Designing a minibinder against NapF

The site on the ferredoxin-type protein NapF from Pseudomonas flexibilis poses a mixed chemical problem. Its loops and short helices present nonpolar side chains alongside charges of both signs and exposed backbone groups. A binder has to cover the nonpolar surface while giving the polar groups suitable partners.

Target sequence: MDASKRRFFSAGLSVPGARPPWAVAESLFSERCDRCDACIRACGPGILKAGSGGFPVIDFSTTGCTLCGDCVQACTRGALLGDDAGEPFIWRAHIDPACLTQRGVECRLCAERCEADAIRFRPRLGGIARPELDTDRCNGCGQCIATCPVDAITTQSKKEAA

Starting binder, 79 residues: QRYYVRIVENKKEYIEFLKKFKKEGKKRYAVILKGIKDEKIKEYLKELEEFIKEFGLRIEDIEIFRKNGEPSVLILFER

Here is the predicted structure of the unmutated complex.
């Protein structure tokens, strides 16, 4: 009774949030996850939180994912499958025009935090170097999102990033 | 026309930066001031403008934006 009411409310009012790394497809995730919060408690960086419907979501506001896999180890429901599921995230970073470099400000903070070396600054004739994101190198960890001083970096599906 | 970014977490750090500004040889800065409460925004903007005028700086732009739901101020200025 309560579970079906919460499922209907979630489906009707919100878009599913960003799931923890190595999550199964969303339709399976909602079926397998029992909202036990084990993954949230296991997340050392503290970036997993209870979202809509009580299901876990990732929040990049303070820091990104370290790809440690502790949330996978804590999940007993098969909603998070680890490296055997392939890539950790279904999204990639996207750098918006709000980026400070578009205004002539020298800023490289996103690249300094990108351990995947997916963000490169290329010289521009007569201007400040601007970040270029390599979606093939990006793993979706969100470290660049957390460090951007003006929130110019968002998540984007791999299909839209292409 | 390069702006050099400086991020300051509070009013004390902002004042300390401005006192050292004349020693750095850079001409233009983008200062991001964090830690502003919604109800204090107008007061902070007035204080920032008066303080910048006291140091003889020219403000090129002031923009309020949000980082993680909290207000911040971007100030572009030159000496």
């Amino acid at each position: 009774m309560d579970a079906s009411k919460r499922r209907f409310f979630s489906a009707g009012l919100s878009v599913p949030g960003a799931r923890p790394p190595w999550a199964v497809a969303e339709s399976l995730f909602s079926e397998r996850c029992d909202r036990c919060d084990a993954c949230i408690r296991a997340c050392g960086p503290g970036i997993l939180k209870a979202g809509s419907g009580g299901f876990p979501v990732i929040d990049f506001s303070t820091t990104g994912c370290t790809l440690c896999g502790d949330c996978v180890q804590a999940c007993t429901r098969g909603a998070l499958l680890g490296d055997d599921a392939g890539e950790p995230f279904i999204w990639r970073a996207h750098i918006d025009p709000a980026c400070l470099t578009q205004r002539g400000v020298e800023c490289r903070l996103c690249a300094e935090r990108c351990e995947a070396d997916a963000i490169r600054f290329r010289p521009r004739l007569g201007g400040i170097a601007r970040p270029e994101l390599d979606t093939d190198r990006c793993n979706g960890c969100g470290q660049c999102i957390a460090t951007c001083p003006v929130d110019a970096i968002t998540t984007q599906s791999k299909k839209e990033a292409a | 026309q390069r702006y050099y970014v400086r991020i300051v977490e509070n009013k004390k750090e902002y004042i300390e930066f401005l006192k050292k500004f004349k020693k750095e040889g850079k001409k233009r800065y983008a200062v991001i001031l964090k830690g502003i409460k919604d109800e204090k925004i107008k007061e902070y903007l007035k204080e920032l403008e008066e303080f910048i005028k006291e140091f003889g700086l020219r403000i090129e732009d002031i923009e309020i934006f949000r980082k993680n739901g909290e207000p911040s101020v971007l100030i572009l200025f030159e000496r």

All structures and effects described here are computed by modelling the complex, and none is measured. Each step mutates the incumbent, meaning the best design so far, and is judged against it.

Step 1. R66E and K67P alter neighbouring residues in the binder's third strand. Arg66 only grazes target Asp151, whereas Lys67 packs against it, forms a salt bridge with it and hydrogen bonds to the backbone of target Ala146 and Cys148. The pair is expected to weaken the complex and is dropped. The variant has no reliable placement on the target. Proline can supply neither lysine's charge nor its hydrogen bonds and fits poorly in a strand, which makes it a plausible cause, although this step does not separate the mutations.

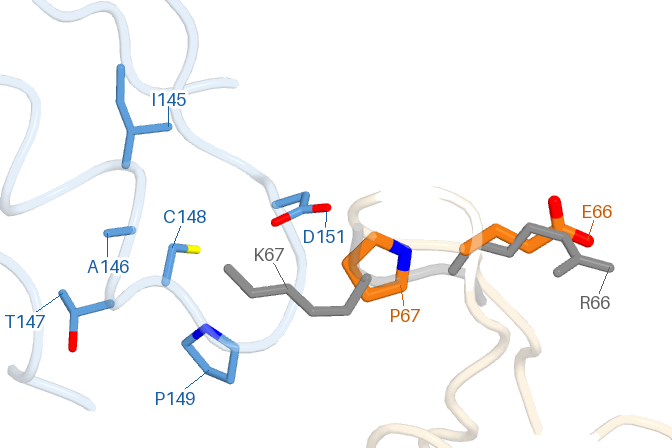
K67P and R66E, laid onto the earlier design's pose near target Ala146, Cys148, Pro149 and Asp151, with old side chains gray, new ones orange and target residues blue. Only one of the repeated predictions is pictured each time, with dashes for its possible hydrogen bonds; the text goes by what most predictions agree on, which may be fewer bonds.

Step 2. I32V shortens a second-strand residue that rests on target Pro149, and D61A removes a third-strand carboxylate paired with target Arg103. Relative to the incumbent, the variant is predicted to be a poorer binder, and it is set aside. Its position on the target is uncertain. Reduced nonpolar coverage, the missing salt bridge or both could be responsible.

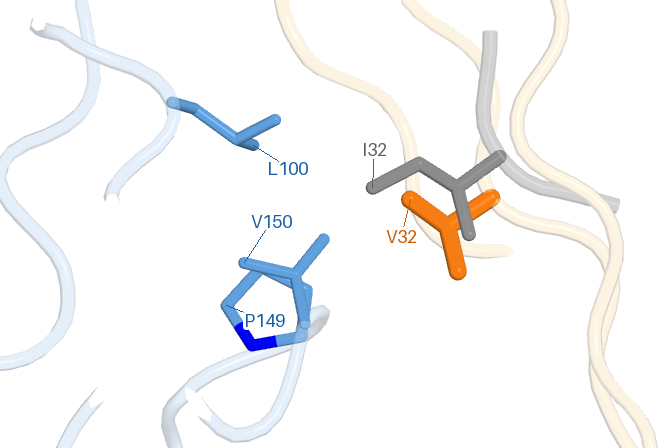
I32V with target Leu100, Pro149 and Val150.

Step 3. N68S changes a binder loop residue that touches target Ser61 and hydrogen bonds to its backbone. L74Y changes a fourth-strand residue lying against target Leu100. Calculations indicate that the combination disfavors complex formation, so the starting design stays. No dependable binding geometry emerges. Serine may be too short to keep the hydrogen bond, or tyrosine too bulky for the space.

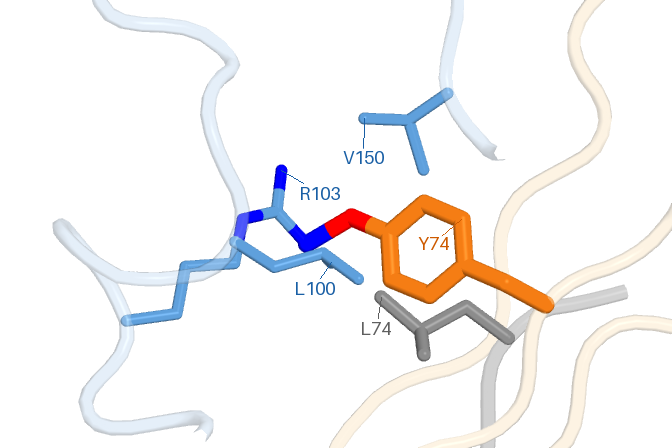
L74Y with target Leu100, Arg103 and Val150.

Step 4. L76F replaces a fourth-strand leucine that just reaches target Arg103 and Val105. The mutation is predicted to make the binder bind better, and the variant becomes the incumbent. Phe76 now packs against both residues. Binder Val5 also gains contact with target Cys107, while binder Leu74 loosens from target Leu100. The larger ring probably fills space that leucine leaves open, offering a broad nonpolar face to the valine and to the arginine's hydrocarbon stem.

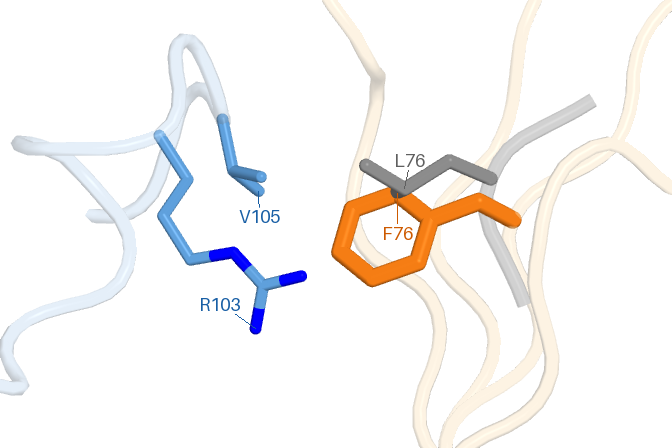
L76F with target Arg103 and Val105.

Step 5. R66E is tried alone, reversing the charge of the binder residue that skims target Asp151. The modelled complex is about as tight as the incumbent's, and Arg66 is retained. Glu66 is just as marginal a contact, though binder Lys67 loses its hydrogen bond to target Ala146. Charge seems to matter little here, which points toward K67P as the problem in step 1, allowing for the slightly different background.

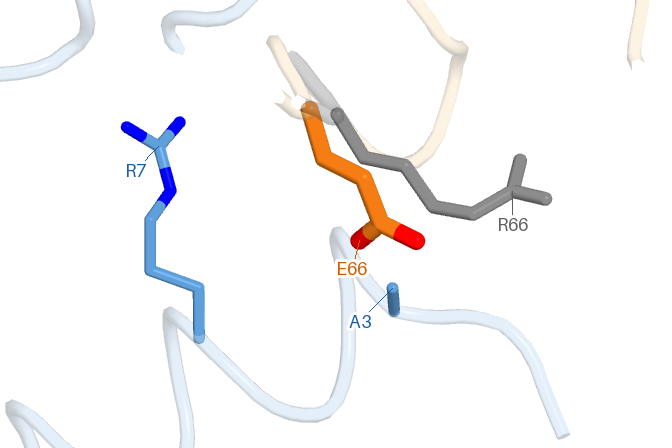
R66E with target Ala3 and Arg7.

Step 6. F76Y adds a hydroxyl to the binder ring that sits on target Arg103 and Val105. This is expected to weaken the complex, so Phe76 stays. The variant cannot be placed with confidence, leaving its contacts unknown. The hydroxyl may crowd the site or become buried without a hydrogen-bonding partner.

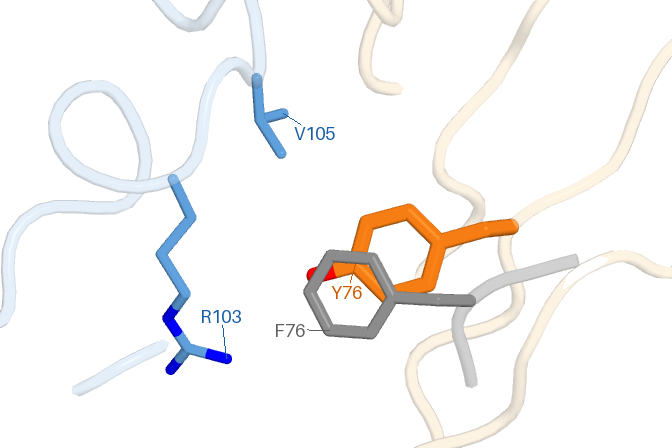
F76Y with target Arg103 and Val105.

Step 7. I7V trims a first-strand residue that packs on target Pro149, and R66Y puts a ring at the binder position bordering target Asp151. Compared with the incumbent, the result is predicted to be a roughly equivalent binder and is not adopted. Val7 still covers Pro149, and Tyr66 hardly meets Asp151. Valine apparently provides enough nonpolar surface, while position 66 again looks tolerant.

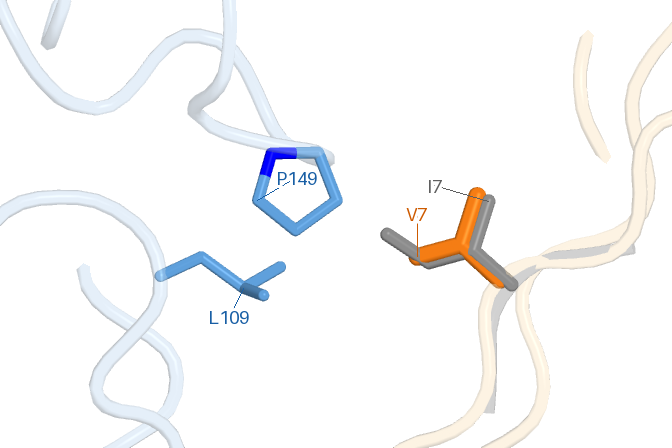
I7V with target Leu109 and Pro149.

Step 8. A30L enlarges a second-strand residue in contact with target Val105. F65M swaps a third-strand ring, which lies over target Pro149 and Val150, for a flexible chain. Calculations indicate that the pair strongly disfavors complex formation, and it is discarded. The model finds no convincing arrangement of the two proteins. Leucine may overfill a space suited to alanine, and methionine may cover the target less well than a flat ring, but their contributions cannot be separated.

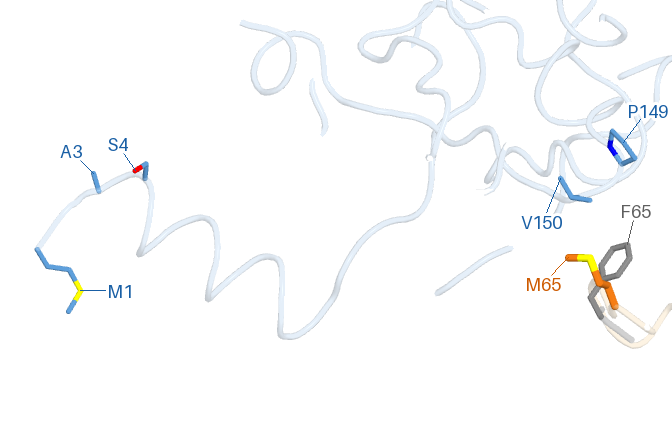
F65M with target residues including Pro149 and Val150.

Step 9. I7T puts a polar side chain in place of the binder isoleucine on target Pro149. The change is predicted to make the design bind worse, and Ile7 is kept. Thr7 makes only faint contact with the proline. Threonine is close in size to the valine tolerated in step 7, so the likely cost is having a hydroxyl where a methyl group could meet the nonpolar ring.

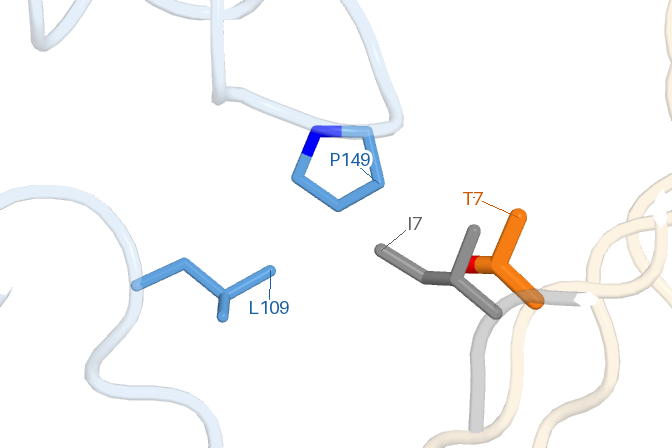
I7T with target Leu109 and Pro149.

Step 10. V5L lengthens a first-strand residue that touches target Val105 and Cys107. The variant is modelled as binding more tightly than the incumbent and takes its place. Leu5 keeps both contacts and extends to target Leu100. The added nonpolar burial seems to outweigh the loss of binder Phe65's contact with target Pro149 and of binder Lys67's hydrogen bond to target Ala146.

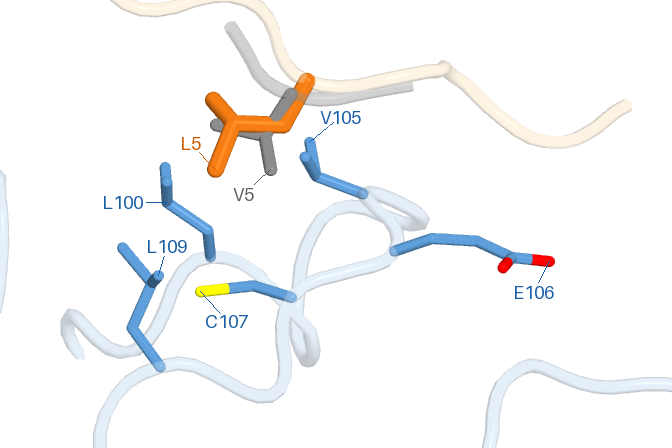
V5L with target Leu100, Val105, Glu106, Cys107 and Leu109.

Step 11. E63D shortens a third-strand acid that forms a salt bridge with target Arg103. It is expected to leave the strength of the complex essentially unchanged, and Glu63 remains. Asp63 makes the same bridge, presumably because the long, flexible arginine can reach either carboxylate.

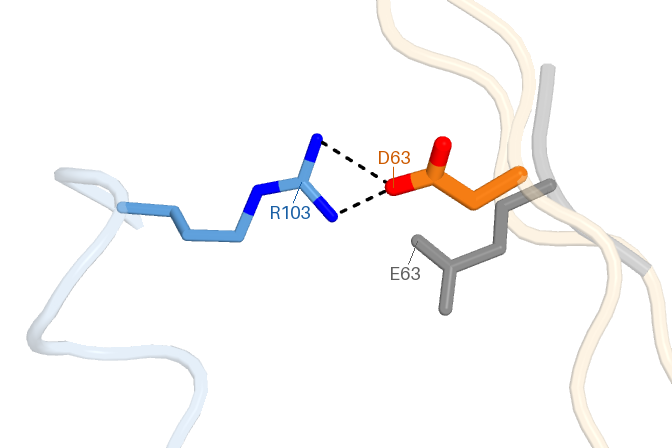
E63D with target Arg103.

Step 12. Y14F and F51R fall in the binder's first and second helices, where neither original residue has lasting contact with the target. Relative to the incumbent, the double mutant is predicted to be a better binder, and both mutations are carried forward. The new residues make no steady target contact either, although binder Lys67 regains its hydrogen bond to target Ala146. The contacts do not really explain the gain. An indirect effect through the binder's fold is possible, and neither mutation can be credited individually.

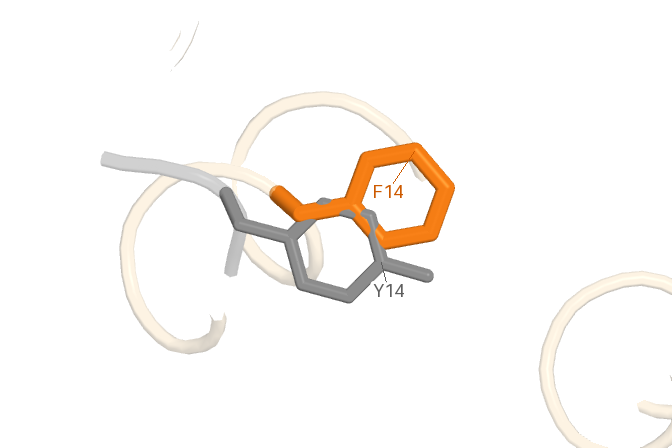
Y14F, with no target residue close enough to be drawn.

Step 13. I7F and L74F introduce rings into the first and fourth strands. Binder Ile7 rests on target Pro149, and binder Leu74 by now only brushes target Leu100 and Arg103. Calculations indicate that the pair greatly disfavors complex formation, so the incumbent stands. Phe7 packs on target Leu109 and Pro149, Phe74 packs on target Leu100 and Val150, and binder Lys67 adds a hydrogen bond to the backbone of target Ile145. However, binder Phe76 loses target Val105. The added bulk may disturb a fit that is already close, showing that new contacts need not mean a better interface.

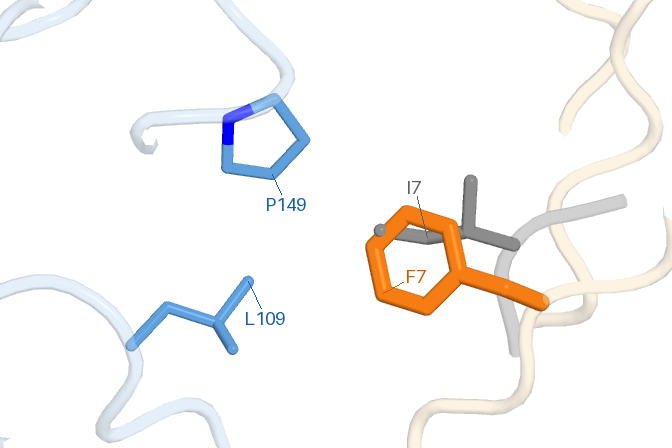
I7F with target Leu109 and Pro149.

Step 14. L5D places a carboxylate at the binder position that packs on target Leu100, Val105 and Cys107. It is predicted to make the design bind much worse, and Leu5 stays. Asp5 holds no steady contact with the target. Binder Arg2 also loses its packing on target Glu106 and Ile128, as does binder Lys67 on target Pro149. A short, charged side chain is costly to strip of water and probably cannot settle on this nonpolar patch.

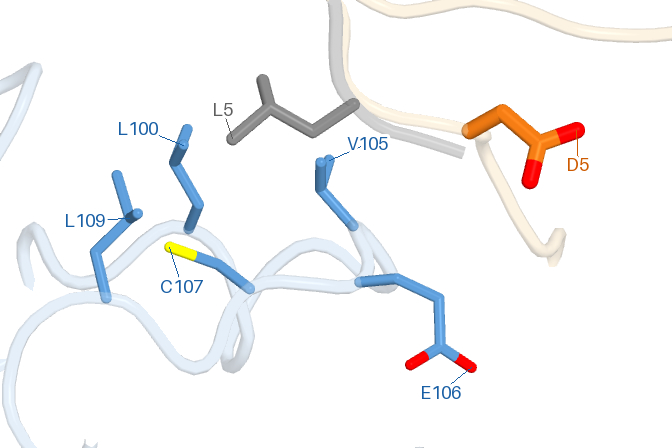
L5D with target Leu100, Val105, Glu106, Cys107 and Leu109.

Step 15. E63D is tested again, now with the helix mutations present, at the binder acid paired with target Arg103. The variant is computed to bind about as tightly as the incumbent and is not taken up. The salt bridge persists, while binder Lys67 trades packing on target Pro149 for a hydrogen bond to the backbone of target Ile145. Either acid appears adequate.

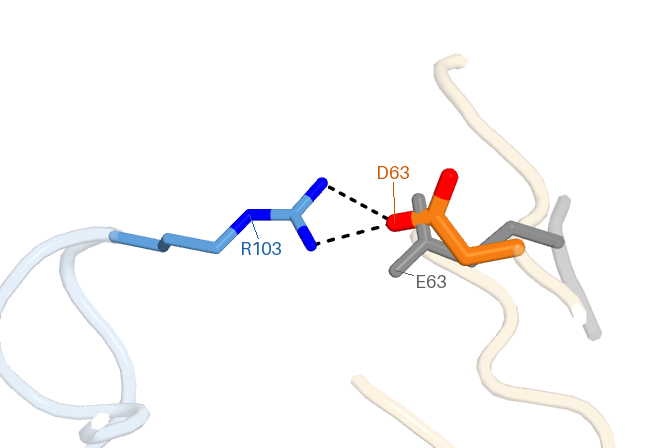
E63D with target Arg103.

The best design overall comes from step 12 and carries V5L, Y14F, F51R and L76F. Its interface is modelled with confidence, and it is predicted to bind far better than the starting design.

Final binder: QRYYLRIVENKKEFIEFLKKFKKEGKKRYAVILKGIKDEKIKEYLKELEERIKEFGLRIEDIEIFRKNGEPSVLIFFER

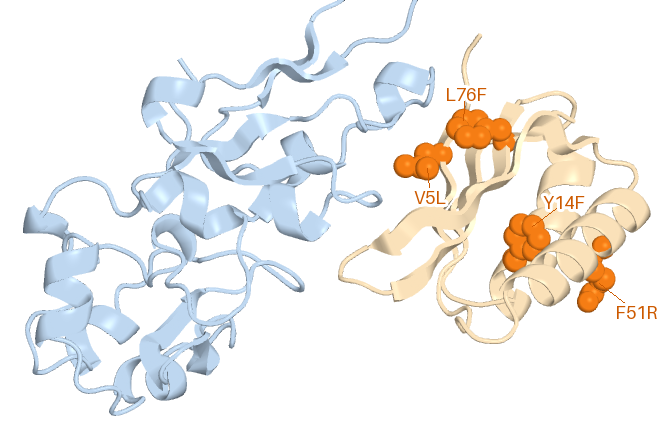
The final complex, with the target pale blue, the binder pale orange and the side chains that differ from the start shown as orange spheres.

Against this target, the predictions favor closely fitted nonpolar side chains on the binder's strands. The clearest preferences are leucine at position 5, spanning target Leu100, Val105 and Cys107, and phenylalanine at 76, against target Arg103 and Val105. Position 7 suits isoleucine or valine over target Pro149. Binder Ala30, Ile32 and Phe65 complete the nonpolar face and are worth keeping, though they are tested only in paired mutations.

Around that face, the modelled interface pairs binder Asp61 and either acid at 63 with target Arg103. Binder Lys67 serves target Asp151 and nearby backbone carbonyls, binder Arg2 and Tyr3 hold the target loop around Glu106, and binder Asn68 reaches target Ser61. Position 66 tolerates varied chemistry, and Phe14 with Arg51 is favored as a pair for unclear reasons. The predictions argue against aspartate at 5, threonine at 7, tyrosine at 76, rings at both 7 and 74, and probably proline at 67.